Editing a minibinder against a MaoC-like protein

The target was a MaoC-like domain-containing protein from Hyphomicrobiales, and the sequence used may represent a single domain of it. Its site consisted of an exposed strand edge and a neighbouring helix, where small hydrophobic side chains lay among charged ones.

Target sequence: MHESDIAAFVALSGDDYEAHTDAEVMASSSFGGIIAHGALLVGYMSAAGTKAIRLARERGNDCTPVALGYDRLRFVAPVFPGDELKVTYEVKSVDMERRRSLADVVITNQSGTTVAVAEHVMKWLPK

Starting binder, 94 residues: DDELEEKLREVERKIRKEFEKEPPPNMTVYIFIWDKETKELRVRVFLDIGGEETEVFDEVVDGIEDKEEARRFARELVELIPGGGNVIVVIAFR

Backbone model:
């Protein structure tokens, strides 16, 4: 996670809350520095989902994927500039009748600390 | 046990050899697919270098008995190989 990633997300989203932008304020906070948006981390979860989509297509799934959402999404530890993130996307189930898949998504930092968790719900539309 | 650990080290060695042929990546993607009937774990590795994704490894590991062994193999392999940048790990079961 680079400071430039956080700044880009501020510019993109408009979420310029001081926790993401004001180093002086955050230096005196319990965090000790600027933190990344929780919503930015969902973007990394989405990138992992894209890899799962490509895998399904290589296996002959011609359906169009649509991300339905994330269940039980929680941000459980702060992410600082300089943190290295690992996104683990584990496919739990595929419901062929409903054309849905569920995956456990966990983000950990370089120390092995869990920073975010969710369950990713994807629907596969016929085409 | 010792057989599984030897397989892990062999796969690690092969992946590291492929990484030596490439510049440091922005992101590394690991894909693990375990097949319940064959007891096979397919391991694929991609490097994202400057926005280009290159597949550098695609091999099958035999004798992975269950989902927990597949998860453990995946976790230990990724932990043994130093990452440059972010890492994505996709785990799927058949």

The binder's fourth strand paired with the target's strand from Leu85 to Val91, while its sheet faced the target's helix around Ala48, Lys51, Leu55 and Arg59. All structures and effects on binding described here were computed predictions, not measurements. Each variant was built on the best design so far and compared with it, and its edits were kept only if it took that design's place. Residues belong to the binder unless identified as the target's.

The first variant had threonine in place of Arg44 and glycine in place of Asn86. The result was a large predicted loss. Arg44, on the second strand, had formed a salt bridge with target Glu58, which the short, neutral threonine could not replace. Asn86, early in the fourth strand, had hydrogen-bonded to the backbone of target Leu85, which glycine only grazed. Either missing bond could have mattered.

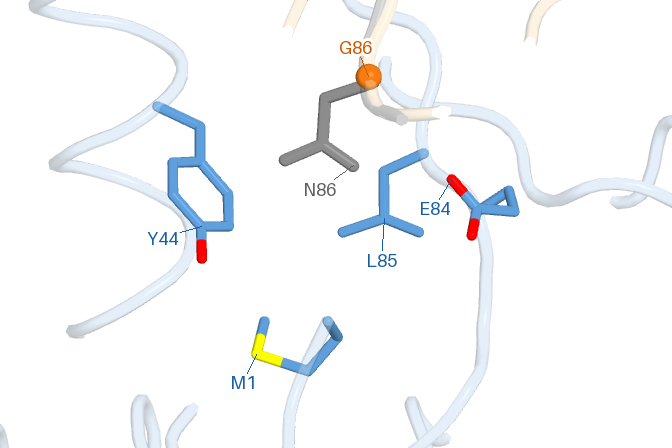
Glycine in place of Asn86 near target Tyr44, Glu84 and Leu85, with the old side chain gray, the new one orange and target residues blue. Dashes in these pictures mark polar contacts in a single prediction; some don't hold up in repeat predictions, and the text doesn't count them.

Leucine in place of Val89, with methionine in place of Val90, also brought a large predicted loss. Leu89 preserved the strand pairing and contact with target Thr88 but let go of target Lys86. Met90 reached beyond target Ala52 to Lys51 and Tyr89, while Arg94 stopped resting on target Arg59. Longer side chains may have fitted poorly in the middle of the paired strand.

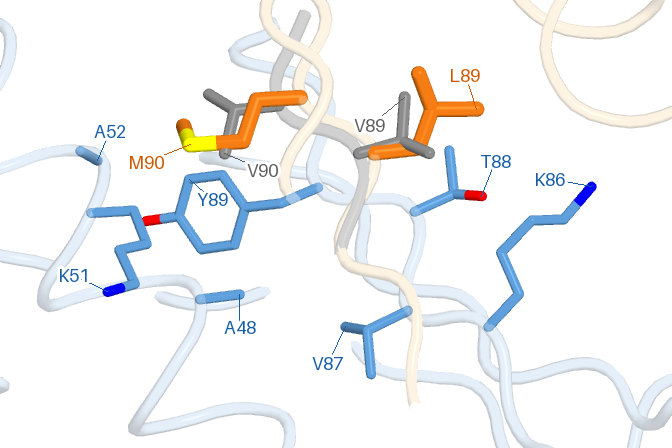
Leucine in place of Val89 and methionine in place of Val90, with target Lys51, Ala52, Lys86, Thr88 and Tyr89.

Next came lysine in place of Arg71, glycine in place of Asn86 and valine in place of Ile91, for a predicted loss. Lys71, on the second helix, retained the salt bridge to target Glu90, and Val91 still touched that residue and paired with the target's strand. The clearest change was the missing hydrogen bond from position 86 to target Leu85, though its effect was not isolated.

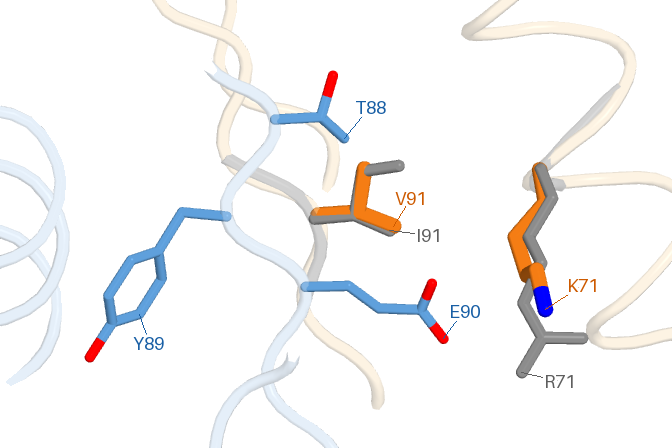
Valine in place of Ile91 and lysine in place of Arg71, beside target Thr88, Tyr89 and Glu90.

A variant with glycine in place of Arg71, valine in place of Ile91 and methionine in place of Arg94 was a predicted loss too. Met94, at the chain's end, still lay against target Arg59 without bringing a second positive charge close to it. Any relief was apparently outweighed: Gly71 gave up both the packing and the salt bridge with target Glu90, and Asn86 lost its hydrogen bond.

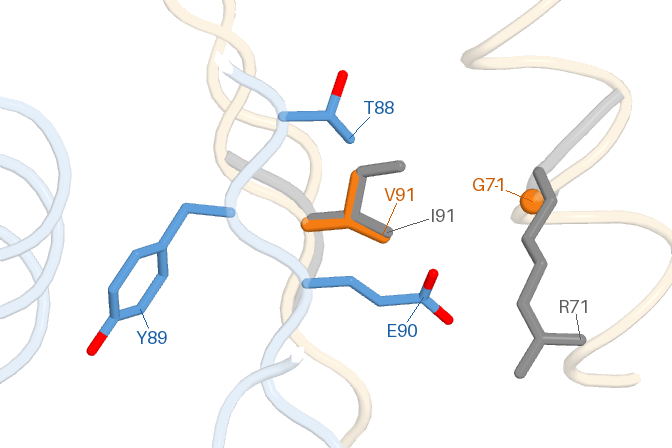
Valine in place of Ile91 and glycine in place of Arg71, near target Tyr89 and Glu90.

Tyrosine in place of Glu53 and aspartate in place of Val87 gave a predicted loss. On the third strand, a salt bridge to target Lys51 became a packing contact. Asp87 maintained the backbone hydrogen bonds but no longer leaned on target Lys86, and it formed no salt bridge there. Aspartate also tends to suit strands less well than valine does.

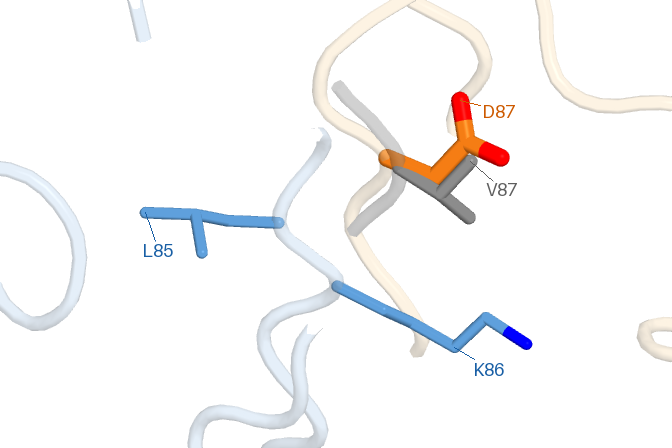
Aspartate in place of Val87, alongside target Leu85 and Lys86.

With aspartate in place of Glu53, alanine in place of Ile88 and valine in place of Ile91, the predicted loss was large. Asp53 formed salt bridges with target Lys51 and Arg54, Asp48 added another to Lys51, and Val91 kept the old contacts. However, Ile88 had nestled against target Ala47, Ala48 and Lys51, and alanine lost all three. The extra charge pairs seemingly could not make up for that hydrophobic packing.

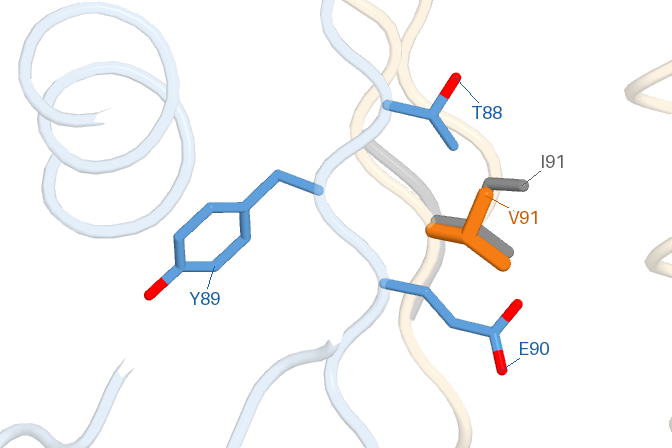
Valine in place of Ile91, with target Thr88, Tyr89 and Glu90.

Alanine in place of Val29, leucine in place of Glu79 and leucine in place of Ile88 produced a large predicted loss. Ala29, on the first strand, hardly reached target Lys51, where valine had sat snugly. Leu88 touched target Ala47, Lys51 and Val87 but missed Ala48, while position 79 remained marginal. Ile31 also came off target Leu55 and Asn86 lost its hydrogen bond, suggesting that the sheet had settled differently.

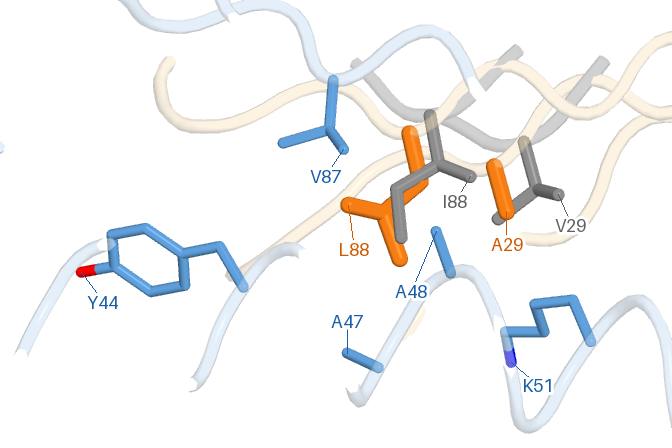
Leucine in place of Ile88 and alanine in place of Val29, facing target Ala47, Ala48, Lys51 and Val87.

A large predicted loss followed from alanine in place of Arg44, alanine in place of Glu53 and lysine in place of Arg71. The alanines removed the salt bridges to target Glu58 and Lys51, while Lys71 preserved the one to target Glu90. Arg42 picked up target Glu58, but this substitute was apparently not enough.

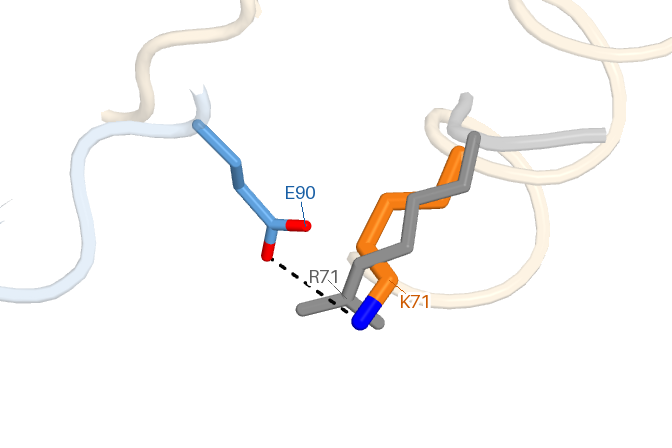
Lysine in place of Arg71, next to target Glu90.

Tyrosine in place of Val29 and phenylalanine in place of Val90 led to a predicted loss. Tyr29 stayed against target Lys51, and Phe90 extended its contacts from target Ala52 to Leu55, Tyr89 and Val91. Yet Ile88 lost touch with target Lys51. The rings may have propped the surfaces apart, so touching more residues need not mean fitting better.

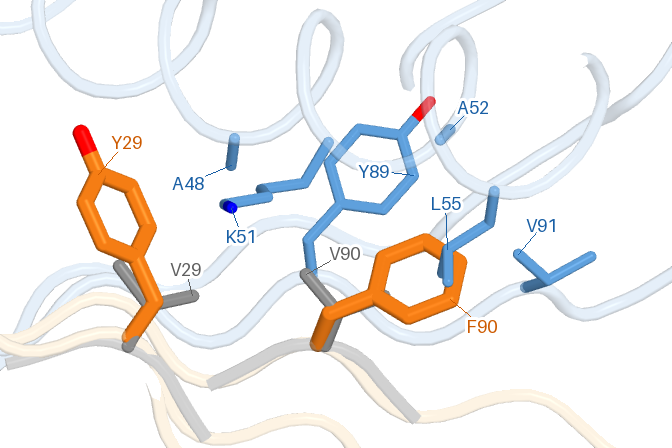
Phenylalanine in place of Val90 and tyrosine in place of Val29, with target Lys51, Ala52, Leu55, Tyr89 and Val91.

Glutamate in place of Ile33, isoleucine in place of Arg44 and valine in place of Ile88 amounted to a large predicted loss. Glu33, on the first strand, traded packing on target Leu55 and Arg59 for a salt bridge to the latter. Ile44 surrendered the bridge to target Glu58, again taken up by Arg42, and the smaller Val88 held only target Ala48. Asn86 lost its hydrogen bond and Arg94 its packing, leaving several possible causes.

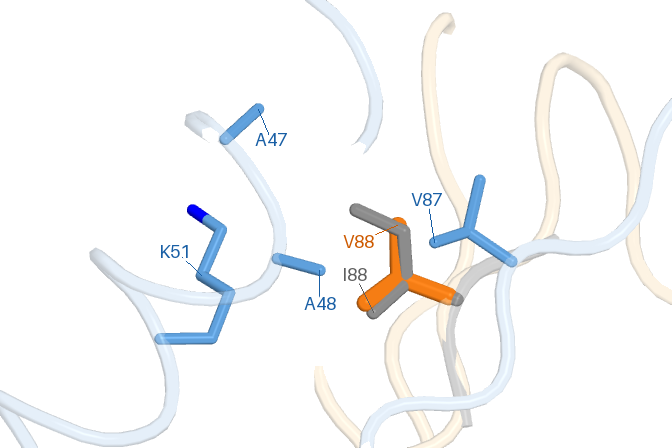
Valine in place of Ile88, opposite target Ala47, Ala48 and Lys51.

Phenylalanine in place of Ile33, together with glutamine in place of Arg94, yielded a predicted gain. Phe33 left target Leu55 but lay against Arg59, and aromatic rings are generally good partners for arginine. Gln94 replaced a close approach of two positive charges with a hydrogen bond to that same target arginine. Val90 also gained contact with target Lys51. Either edit might have been responsible, and both were carried forward in the new best design so far.

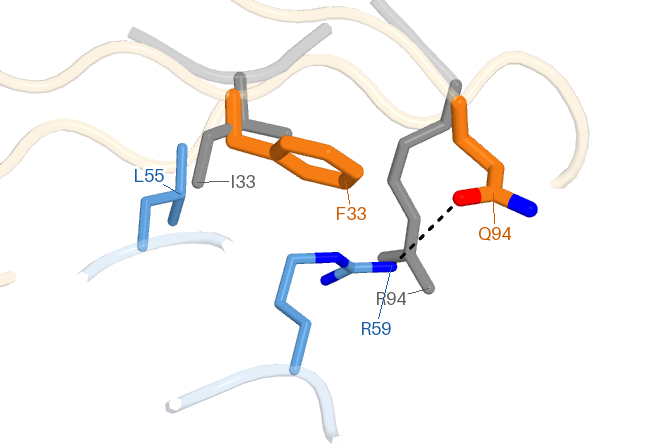
Phenylalanine in place of Ile33 and glutamine in place of Arg94, around target Leu55 and Arg59.

Threonine in place of Val87 and tyrosine in place of Phe93 brought a further predicted gain. Threonine, branched like valine, preserved the strand pairing and the contact with target Lys86 that aspartate had lost. Tyr93 still rested on target Glu90 and added a hydrogen bond to it, plausibly the useful change. Both edits were kept.

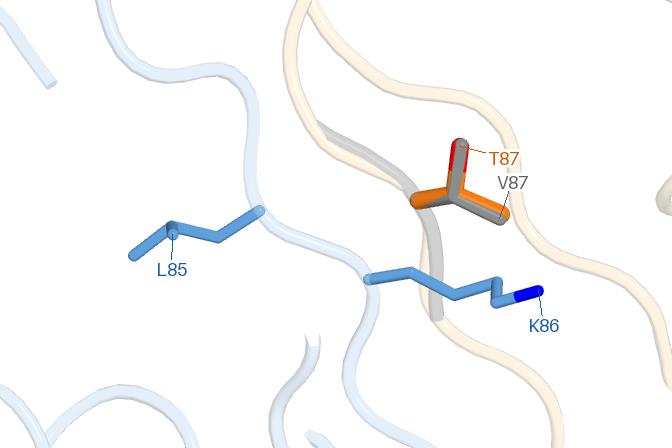
Threonine in place of Val87, beside target Leu85 and Lys86.

Lysine in place of Arg44, valine in place of Gly84 and leucine in place of Ile91 left predicted binding about the same. Lys44 maintained the salt bridge to target Glu58, unlike the neutral residues tried there. Leu91 reproduced isoleucine's contacts, and loop position 84 still only brushed target Glu84. These edits were not retained.

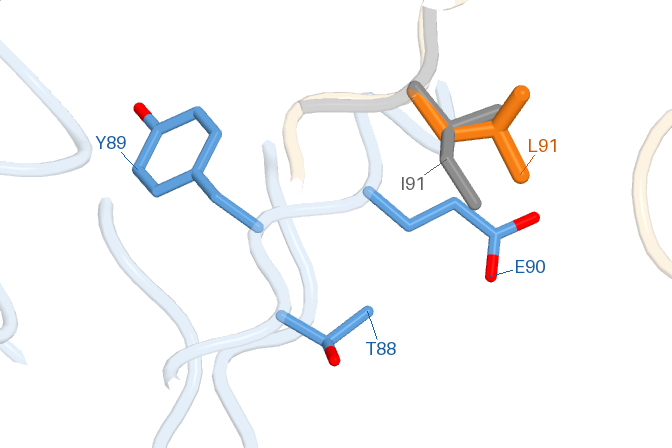
Leucine in place of Ile91, near target Thr88, Tyr89 and Glu90.

Isoleucine in place of Val60, arginine in place of Lys67 and leucine in place of Arg75 gave a predicted gain. On the second helix, Lys67 had scarcely reached target Lys92, whereas arginine hydrogen-bonded to its backbone. Arg71 also ceased to lie near that lysine's positive charge. Leu75 only skimmed target Thr88, and position 60 had no lasting target contact before or after. The new bond and reduced repulsion offered a likely explanation, and all three edits joined the best design so far.

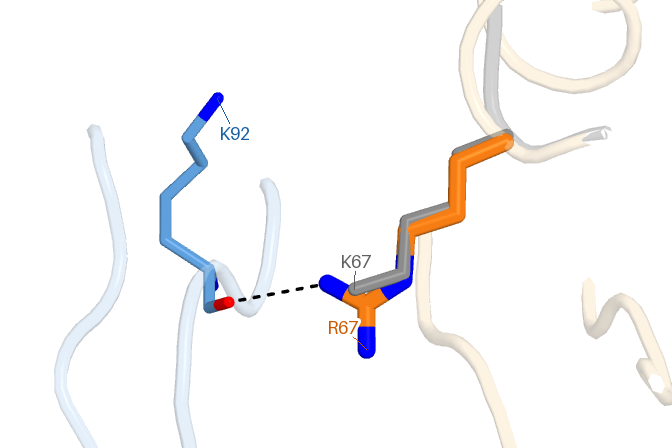
Arginine in place of Lys67, with target Lys92.

Leucine in place of Val29 and isoleucine in place of Asn86 made no clear predicted difference. Leu29 kept contact with target Lys51, which gained Met27 as a partner but lost Ile88. Ile86 exchanged the hydrogen bond to target Leu85 for packing on target Tyr44, while Gly85 paired with the Leu85 backbone. Asparagine thus seemed replaceable when other contacts compensated, but the best design so far stood.

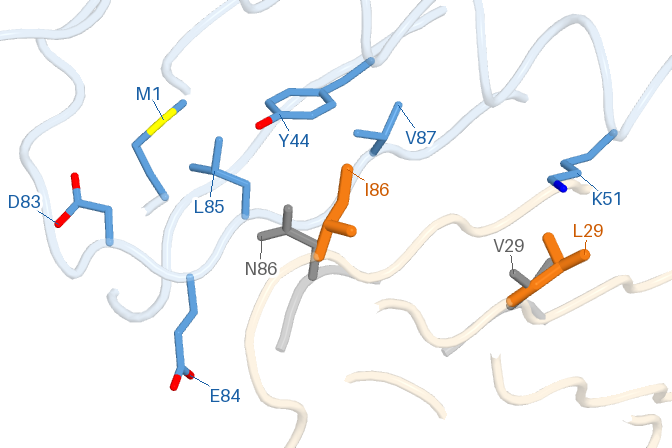
Isoleucine in place of Asn86 and leucine in place of Val29, with target Tyr44, Lys51 and Leu85.

Tyrosine in place of Val78 and isoleucine in place of Val90 resulted in a large predicted loss. Tyr78, on the second helix, settled against target Lys86, which valine had hardly touched. Ile90 added target Ala48 and Tyr89 to its contacts with Lys51 and Ala52. These added contacts did not explain the outcome, although crowding would be consistent with both earlier enlargements at position 90.

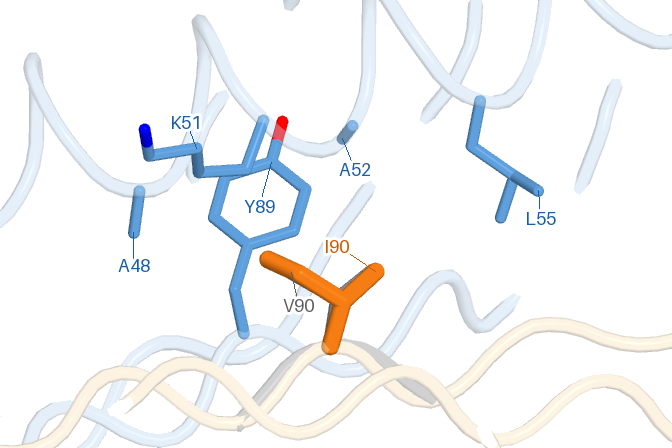
Isoleucine in place of Val90, among target Ala48, Lys51, Ala52 and Tyr89.

Lysine in place of Gly84, threonine in place of Val89 and phenylalanine in place of Ala92 came out as a predicted loss. Lys84 stayed peripheral, though Gly85 gained a hydrogen bond to target Glu84. Thr89 kept its backbone pairing but lost the packing on target Lys86 and Thr88. Phe92 reached target Leu55 as well as Val91, and Val90 picked up target Tyr89. The more polar residue at 89 or the bulk at 92 may have outweighed these additions.

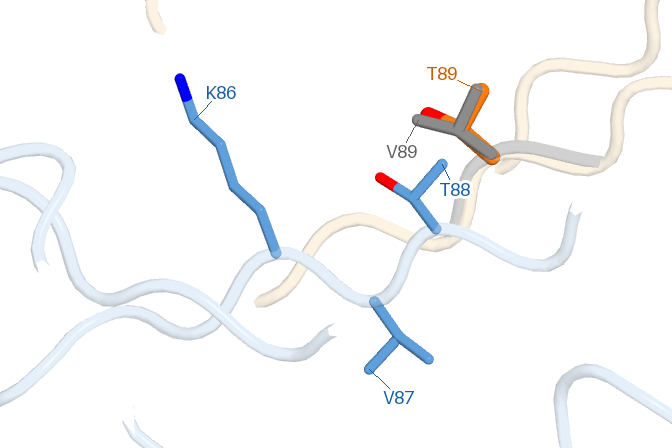
Threonine in place of Val89, alongside target Lys86, Val87 and Thr88.

The best design overall carried Phe33, Ile60, Arg67, Leu75, Thr87, Tyr93 and Gln94. It showed a large predicted gain over the start, with a confidently modelled interface that also included a salt bridge from Glu79 to target Lys86.

Final binder: DDELEEKLREVERKIRKEFEKEPPPNMTVYIFFWDKETKELRVRVFLDIGGEETEVFDEIVDGIEDREEARRFALELVELIPGGGNTIVVIAYQ

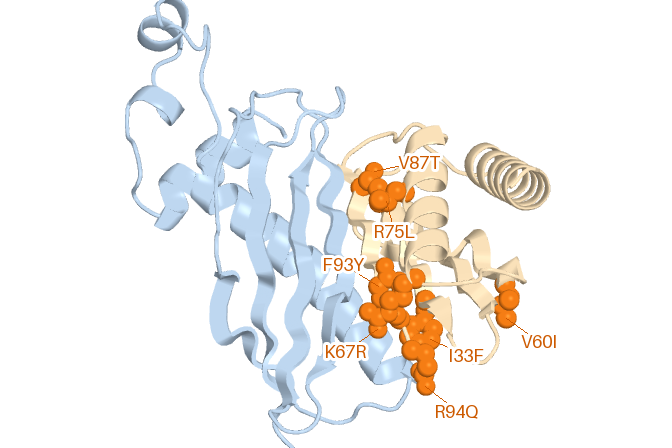
The whole final complex, with the target pale blue, the binder pale orange and side chains that differ from the start as orange spheres.

Because edits came in groups, the lessons for individual positions remain inferences. The predictions favored a binder strand paired with target Leu85 to Val91 and lined with closely fitting side chains: threonine or valine at 87, isoleucine at 88, valine at 89 and 90, and isoleucine or leucine at 91. Around this core, they favored a positive residue at 44 for target Glu58, glutamate at 53 and a medium-sized aliphatic residue at 29 for target Lys51, and arginine at 71 and tyrosine at 93 for target Glu90. Arginine at 67 suited the backbone of target Lys92, while an aromatic ring at 33 and a neutral hydrogen-bonding residue at 94 suited target Arg59. They argued against shrinking or reshaping Ile88, enlarging Val90, placing glycine at 86, or giving up the salt bridges and hydrophobic packing that flanked the paired strand.